The target is the bacterial mRNA interferase HigB: MHIISQKKLRDFWTIQPKAELDLRKWYAFVRRCHWRNSADIKAVFATASFFRGNRVVFNIGGNNFRLVVKMVYQSFRVYVRFVGTHAEYDRIDAETI

The starting nanobody, numbered sequentially along its chain, is: QVQLQESGGGLVQAGGSLRLSCAASGGTSSILTMAWFRQAPGKAREFAAGIITSDGRTDYEDSVKGRFTISRDNAKNTMYLQMNSLKPEDTAVYYCAALRMALRGLGIREEFVDYWGKGTQVTVSS

In silico complex, binder last:
């Protein structure tokens, strides 16, 4: 997948160093994936949540962090919409952020 | 730090059974996948079985499907591998593994393991 963008991930782990290793692992893994639909994601990421608008929420660093992406399967793109703590995630709308 | 301790390895005749245990301690709330890997003599360490800690979903390598059963006791933070109908080809060092990502199937790869046990030897004689 083509991930847009790692900068949003780096900006977060600069202020939250505990997330860096797990986000880098996620980034490295997803870059090698060729996801055609949500089933391909669910087959690999057991706890991923799926929302309207091709939104996917990943658990990062156990249950400590949430990563929200928008999928564009046709072009194999993953748009990073939000990354934050579990508490910060509870204050956003995954479908619209 | 998460610590993993395997037990239950040993010598068994072909067709026999063994049950492996892996006790997890330390910061275990960060563990989202537990798995067994095995390393046969002269070979790479390879995935054998995996379990998702939140819901108990399991994955198996094709060569062990129907013979091996992975399970977990959440209260004890202990994973088990029931190995039935053992073959000489199952001879390996079996490693407990823990991942901070909830991964399934081909996603359970050695490079994504965060914590390893010391390993336990399983020897299957013909």
């Amino acid at each position: 997948m083509h991930i847009i963008s790692q900068k949003k991930l780096r900006d977060f782990w600069t202020i939250q160093p505990k997330a860096e290793l797990d986000l880098r692992k996620w980034y490295a893994f997803v870059r090698r994936c060729h996801w055609r639909n949500s089933a391909d994601i669910k087959a690999v990421f057991a706890t991923a949540s799926f929302f309207r608008g091709n939104r996917v929420v990943f658990n990062i660093g156990g249950n400590n962090f949430r990563l929200v992406v928008k999928m564009v399967y046709q072009s194999f793109r993953v748009y990073v919409r939000f990354v934050g703590t579990h508490a910060e995630y509870d204050r956003i709308d995954a479908e619209t952020i | 730090q998460v610590q993993l301790q395997e037990s239950g390895g040993g010598l068994v005749q072909a067709g026999g059974s063994l049950r492996l245990s892996c006790a997890a301690s330390g910061g275990t709330s960060s563990i989202l996948t537990m798995a067994w890997f095995r390393q046969a003599p002269g070979k790479a360490r390879e995935f054998a079985a995996g379990i998702i800690t939140s819901d108990g979903r399991t994955d198996y390598e094709d060569s062990v499907k129907g013979r091996f059963t992975i399970s977990r006791d959440n209260a004890k933070n202990t994973m088990y591998l029931q190995m039935n109908s053992l073959k000489p080809e199952d001879t390996a060092v079996y490693y407990c593994a823990a991942l901070r990502m909830a991964l399934r199937g081909l996603g359970i790869r050695e490079e994504f393991v965060d914590y390893w046990g010391k390993g336990t030897q399983v020897t299957v004689s013909s």

All structures and binding outcomes here are computed predictions, not measurements.

Would R57Y, in the binder's CDR2, strengthen its grip on HigB? No, predicted binding stays roughly where it was. The starting design has no reliable placement on the target, and trading a charged side chain for an aromatic one does not supply it. The start remains the working design.

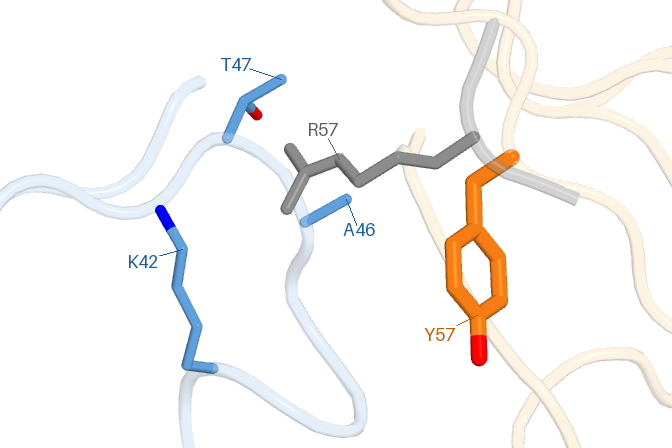
R57Y is shown with target K42, A46 and T47, with the old side chain gray, the new one orange and target residues blue. Only one of the repeated predictions is pictured each time, with dashes for its possible hydrogen bonds; only those that persist from model to model count as bonds in the text.

Does R100Y, in CDR3, set the working design back? No, the candidate keeps pace in the prediction. With arginine the pose is uncertain, whereas Y100 rests against target G61 and forms a backbone-to-backbone hydrogen bond with target G62. These contacts bring no clear advantage, so R100 stays.

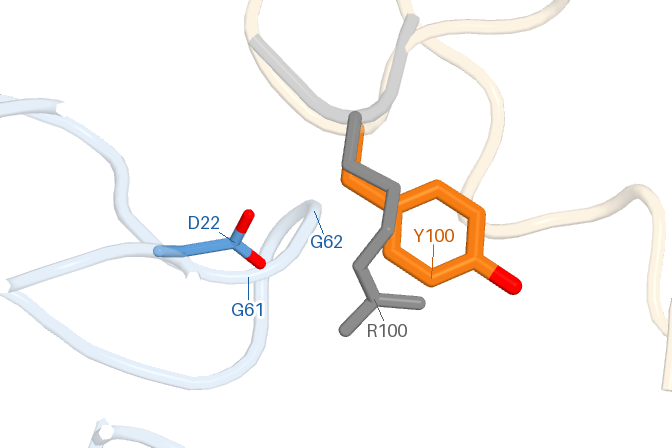
R100Y is shown with target D22, G61 and G62.

Up, down or flat: how does A102I, also in CDR3, affect binding? Down, by prediction. Neither version settles into a dependable pose, so contacts cannot explain the decline. A bulkier, branched side chain may simply fit this loop less well, and alanine is retained.

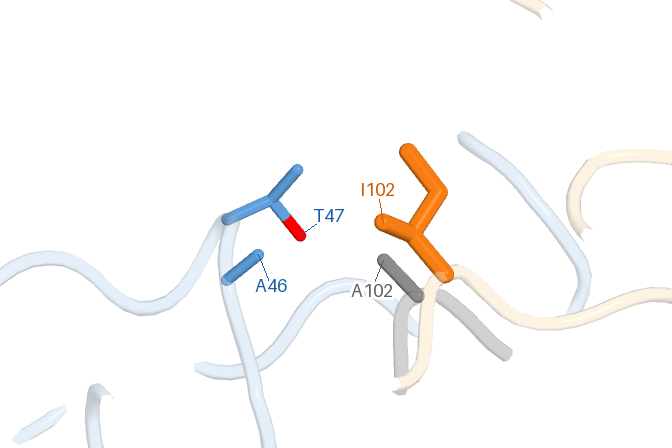
A102I is shown with target A46 and T47.

Would R109I, further along CDR3, tighten the binder's hold? Yes, it is predicted to strengthen binding. The previously uncertain pose becomes defined, with I109 lying against F29 on a target helix. A compact hydrophobic group plausibly suits that aromatic ring better than a long, charged one. R109I enters the working design.

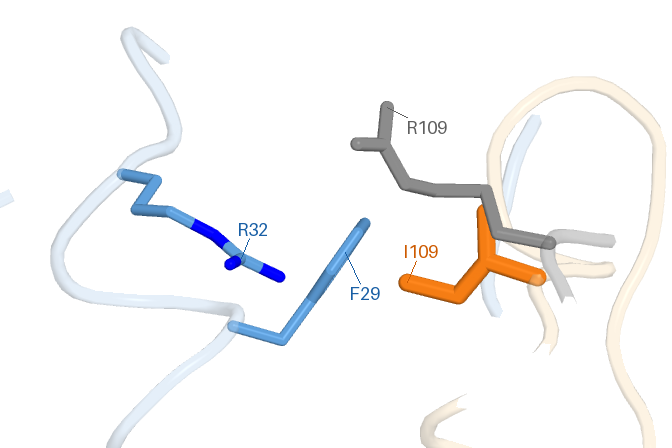
R109I is shown with target F29 and R32.

Does F112Y, in CDR3, undermine what the working design does well? Yes, predicted binding falls sharply. The binder's F112 sits against target K25 and F29, but with tyrosine no trustworthy pose emerges. The only addition is a hydroxyl, which suggests little tolerance for extra length or polarity here. Phenylalanine stays.

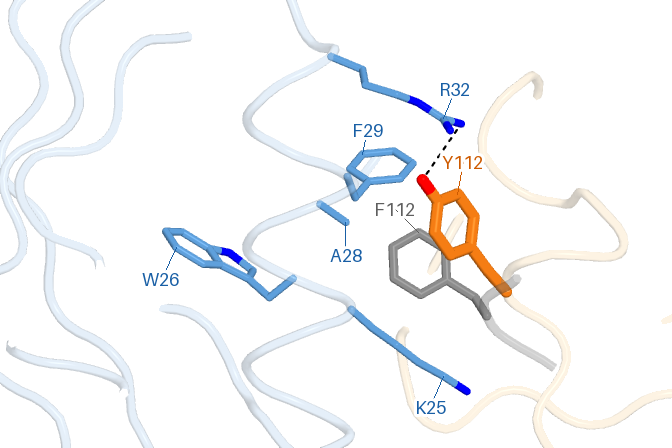
F112Y is shown with target K25, W26, A28, F29 and R32.

Does F112D send binding up, down or nowhere? Far down, in the model. Aspartate might in principle pair with target K25, but it removes the ring that contacts K25 and F29, and the pose again becomes uncertain. The site seems to need a nonpolar surface more than a complementary charge. The change is discarded.

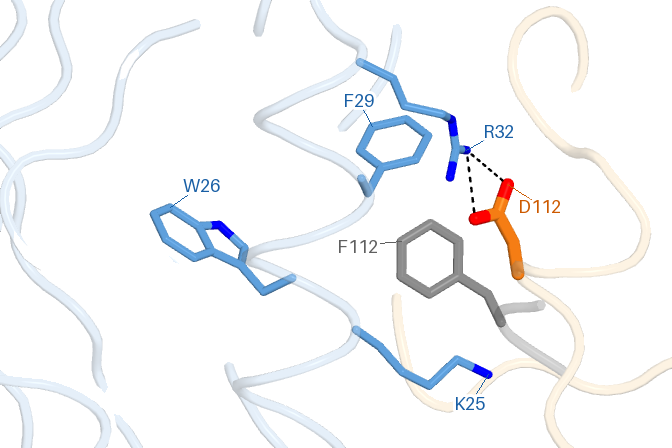
F112D is shown with target K25, W26, F29 and R32.

Would L32N, in the binder's CDR1, improve its grip? Yes, binding is expected to strengthen. Leucine presses on target G62, while asparagine only grazes G62 and N63, and the binder's R100 loses its backbone hydrogen bond to G62. The contacts do not account for the gain, though a polar residue may be more comfortable beside this target loop. L32N is carried forward.

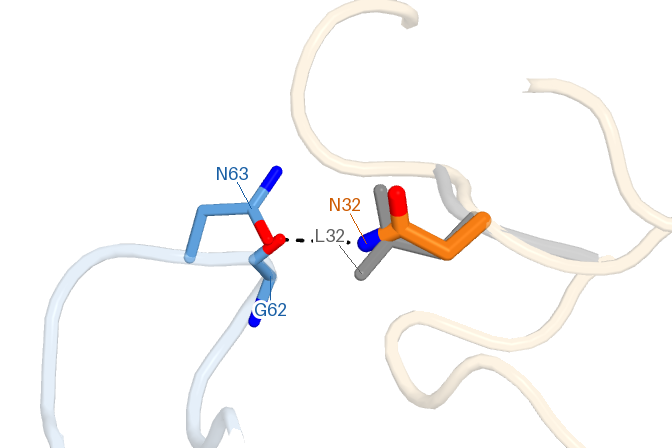
L32N is shown with target G62 and N63.

Does G107H, in CDR3, erode the working design's hold? Yes, and the predicted loss is large. Glycine makes only glancing contact with target F29 and V44, yet histidine leaves the binder without a reliable pose. There may be no room for a ring, or the loop may need a backbone shape that glycine adopts easily. G107 remains.

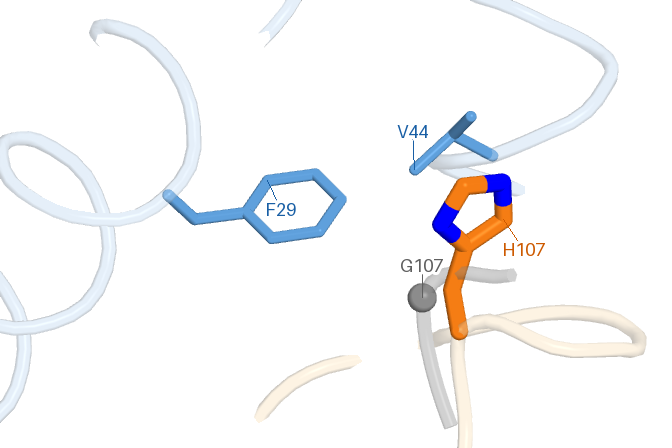
G107H is shown with target F29 and V44.

Up, down or flat: what does D114N, near the end of CDR3, do to binding? Up, according to the prediction. Aspartate forms a salt bridge with target K25 but also lies near the negatively charged target D22. Neutral asparagine gives up the bridge and hydrogen bonds to D22 instead.

The neighbors adjust too. The backbones of binder E111 and V113 gain hydrogen bonds to target K25, while binder R100 settles against target G61 and is no longer close to the positive charge of K25. Relief of repulsion and these new contacts probably outweigh the lost salt bridge. D114N joins the working design.

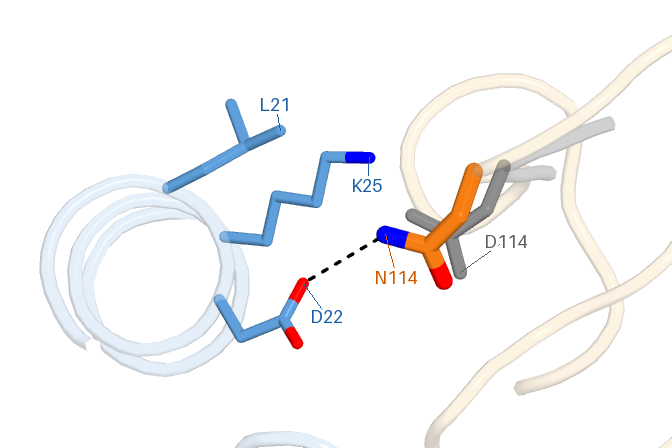
D114N is shown with target L21, D22 and K25.

Would S29D/M101F, in CDR1 and CDR3 respectively, strengthen the interaction? Yes, the pair improves predicted binding. Binder residue 29 just brushes target N63 as either serine or aspartate. M101 only skims target D22, W26, F45, N59 and I60, whereas F101 nestles against D22, W26, F45 and I60. A rigid ring is a natural match for this largely hydrophobic patch, but this candidate cannot separate the two changes' contributions. Both are kept.

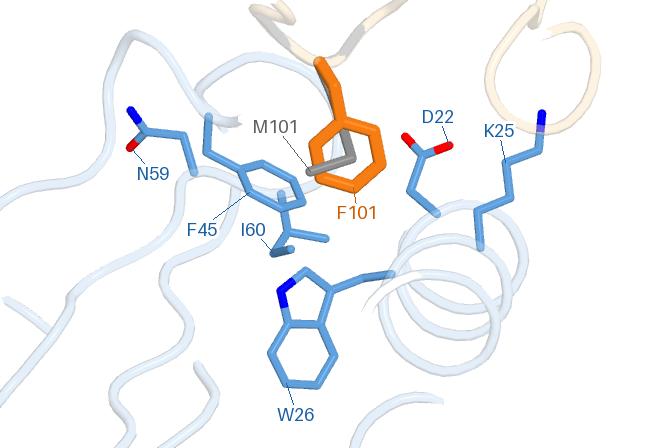
M101F is shown with target D22, K25, W26, F45, N59 and I60.

Does F112Y undermine the working design as it now stands? Yes, computed binding is again much weaker. This time tyrosine keeps phenylalanine's contacts with target K25 and F29 and adds a hydrogen bond to the K25 backbone, but binder E111 loses its own backbone bond to K25. Accommodating the hydroxyl may disturb the loop's fit, so an added hydrogen bond need not be a net gain. F112 is retained.

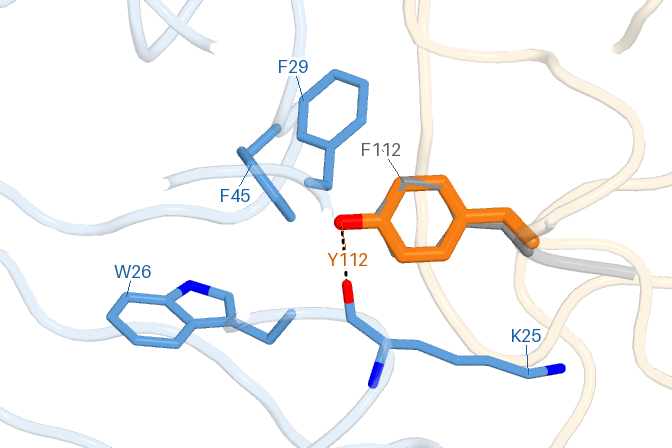
F112Y is shown with target K25, W26, F29 and F45.

Is binding up, down or flat with R57K, in CDR2? Flat, as modelled. Arginine only grazes target A46, and lysine, which carries the same charge, makes no lasting contact with HigB. Together with the earlier tyrosine candidate, this suggests a peripheral position. The working design keeps R57.

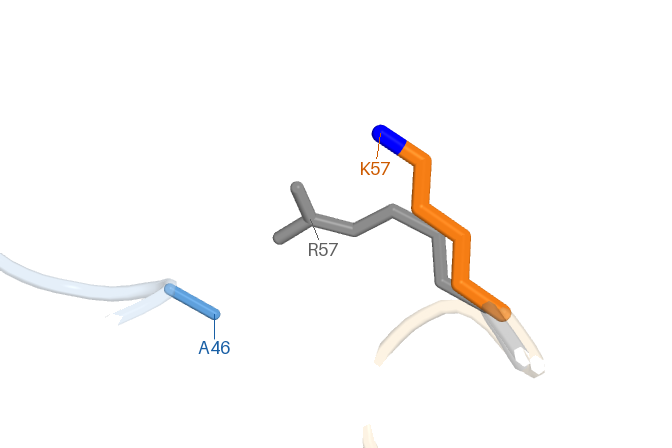
R57K is shown with target A46.

Would R104E, in CDR3, give the binder a firmer grip? No, it greatly weakens the predicted grip. Arginine lies against target A46, and its backbone hydrogen bonds to that of target V44. Glutamate loses that bond and makes only faint contact with target K42, A43, V44 and A46, forming no salt bridge with the lysine. A side-chain change can evidently disturb a backbone contact, although the effects of charge and shape cannot be separated here. R104 stays.

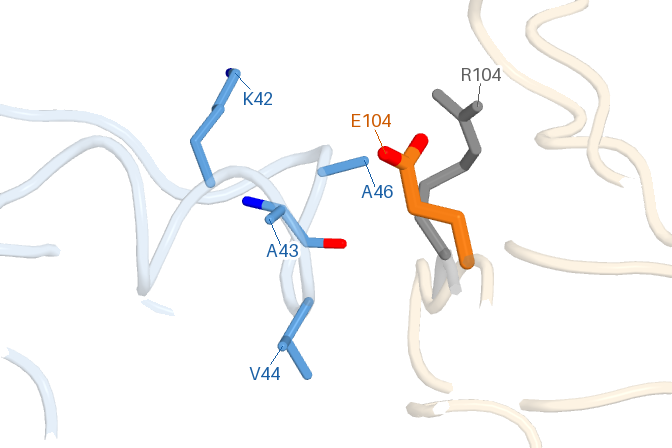
R104E is shown with target K42, A43, V44 and A46.

Does E111Y, in CDR3, detract from the working design? Yes, it lowers predicted binding. Both residues form a backbone hydrogen bond to target K25, but glutamate also makes a salt bridge with target R32. Tyrosine exchanges this for packing against target K25 and A28, which apparently does not make up for the lost charge pair. The change is not adopted.

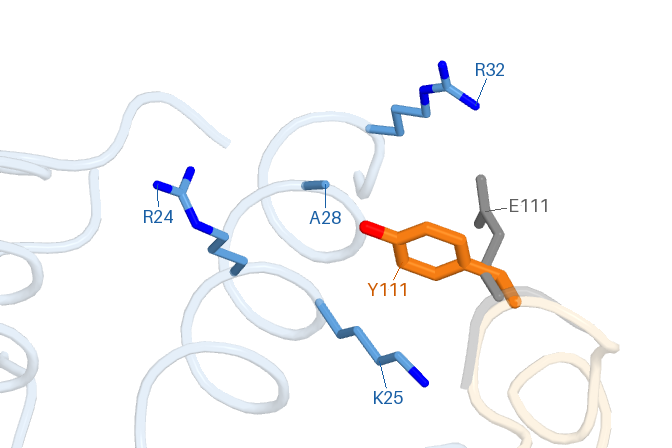
E111Y is shown with target R24, K25, A28 and R32.

Up, down or flat: where does D29L, in the binder's CDR1, take binding? Flat, in the prediction. Aspartate's light touch on target N63 disappears, leucine finds no consistent partner, and binder R104 stops packing against target A46, all without clear cost. Aspartate therefore seems dispensable, hinting that M101F drove the earlier paired gain, though that change is never tested alone. D29 remains in the working design.

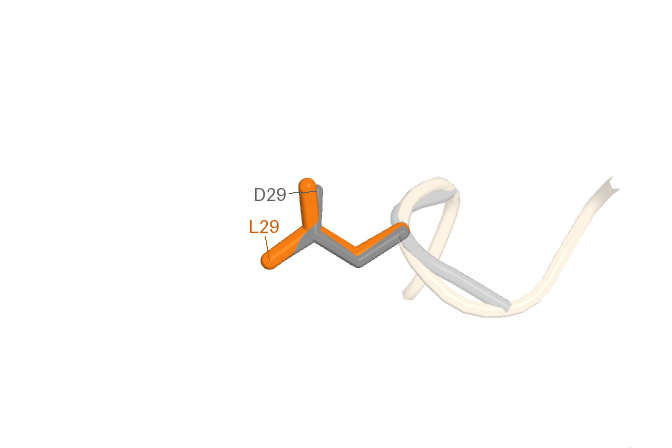
D29L is shown with no target residue close enough to draw.

Would F101W, in CDR3, strengthen the hold on HigB? No, the modelled hold becomes far weaker. Tryptophan meets the same target residues as phenylalanine: D22, W26, F45 and I60. Binder R100 regains its backbone hydrogen bond with target G62, and binder R104 loses its packing on target A46, a loss tolerated with D29L. These contacts do not explain so large a drop, but the bigger ring may overfill the site. F101 is kept.

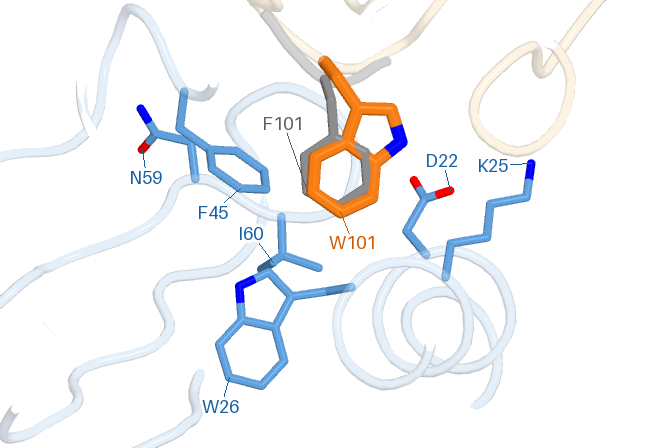
F101W is shown with target D22, K25, W26, F45, N59 and I60.

The best design overall carries S29D/L32N/M101F/R109I/D114N. It has a confidently modelled interface and is predicted to bind far better than the start. Its sequence is: QVQLQESGGGLVQAGGSLRLSCAASGGTDSINTMAWFRQAPGKAREFAAGIITSDGRTDYEDSVKGRFTISRDNAKNTMYLQMNSLKPEDTAVYYCAALRFALRGLGIIEEFVNYWGKGTQVTVSS

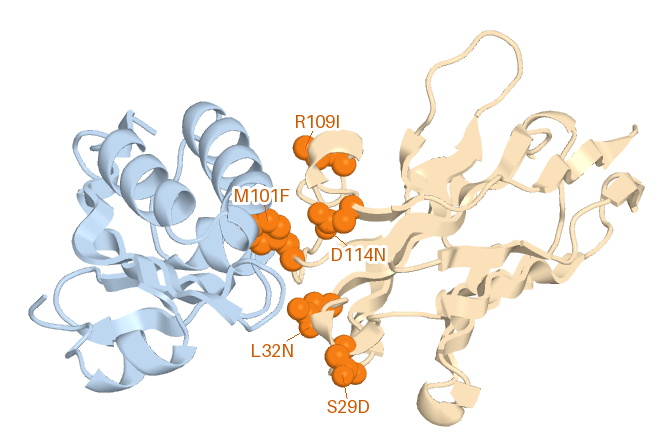
The whole final complex is shown with the target pale blue, the binder pale orange and the side chains that differ from the start as orange spheres.

The predictions favor a binder whose CDR3 carries the interface with nonpolar side chains of well-matched size. Phenylalanine at binder position 101 covers target W26, F45 and I60, isoleucine at 109 meets target F29, and phenylalanine at 112 lies against target K25 and F29. Binder L103 adds packing on target V44 and F45, and I52 of CDR2 on target A46, though neither position is varied here.

Polar contacts surround this core. The predictions favor glutamate at binder position 111 opposite target R32, and neutral asparagine at 114 beside target D22, which also forms a salt bridge with binder R100. Backbone hydrogen bonds link binder A102 and R104 to target A46 and V44, and binder E111 and V113 to target K25. In the binder's CDR1, asparagine is preferred to leucine at 32, while positions 29 and, in CDR2, 57 tolerate the alternatives tried.

For predicted binding, avoid extra bulk at binder positions 102 and 107, tryptophan at 101, glutamate at 104, arginine at 109, tyrosine at 111, tyrosine or aspartate at 112, and a negative charge at 114.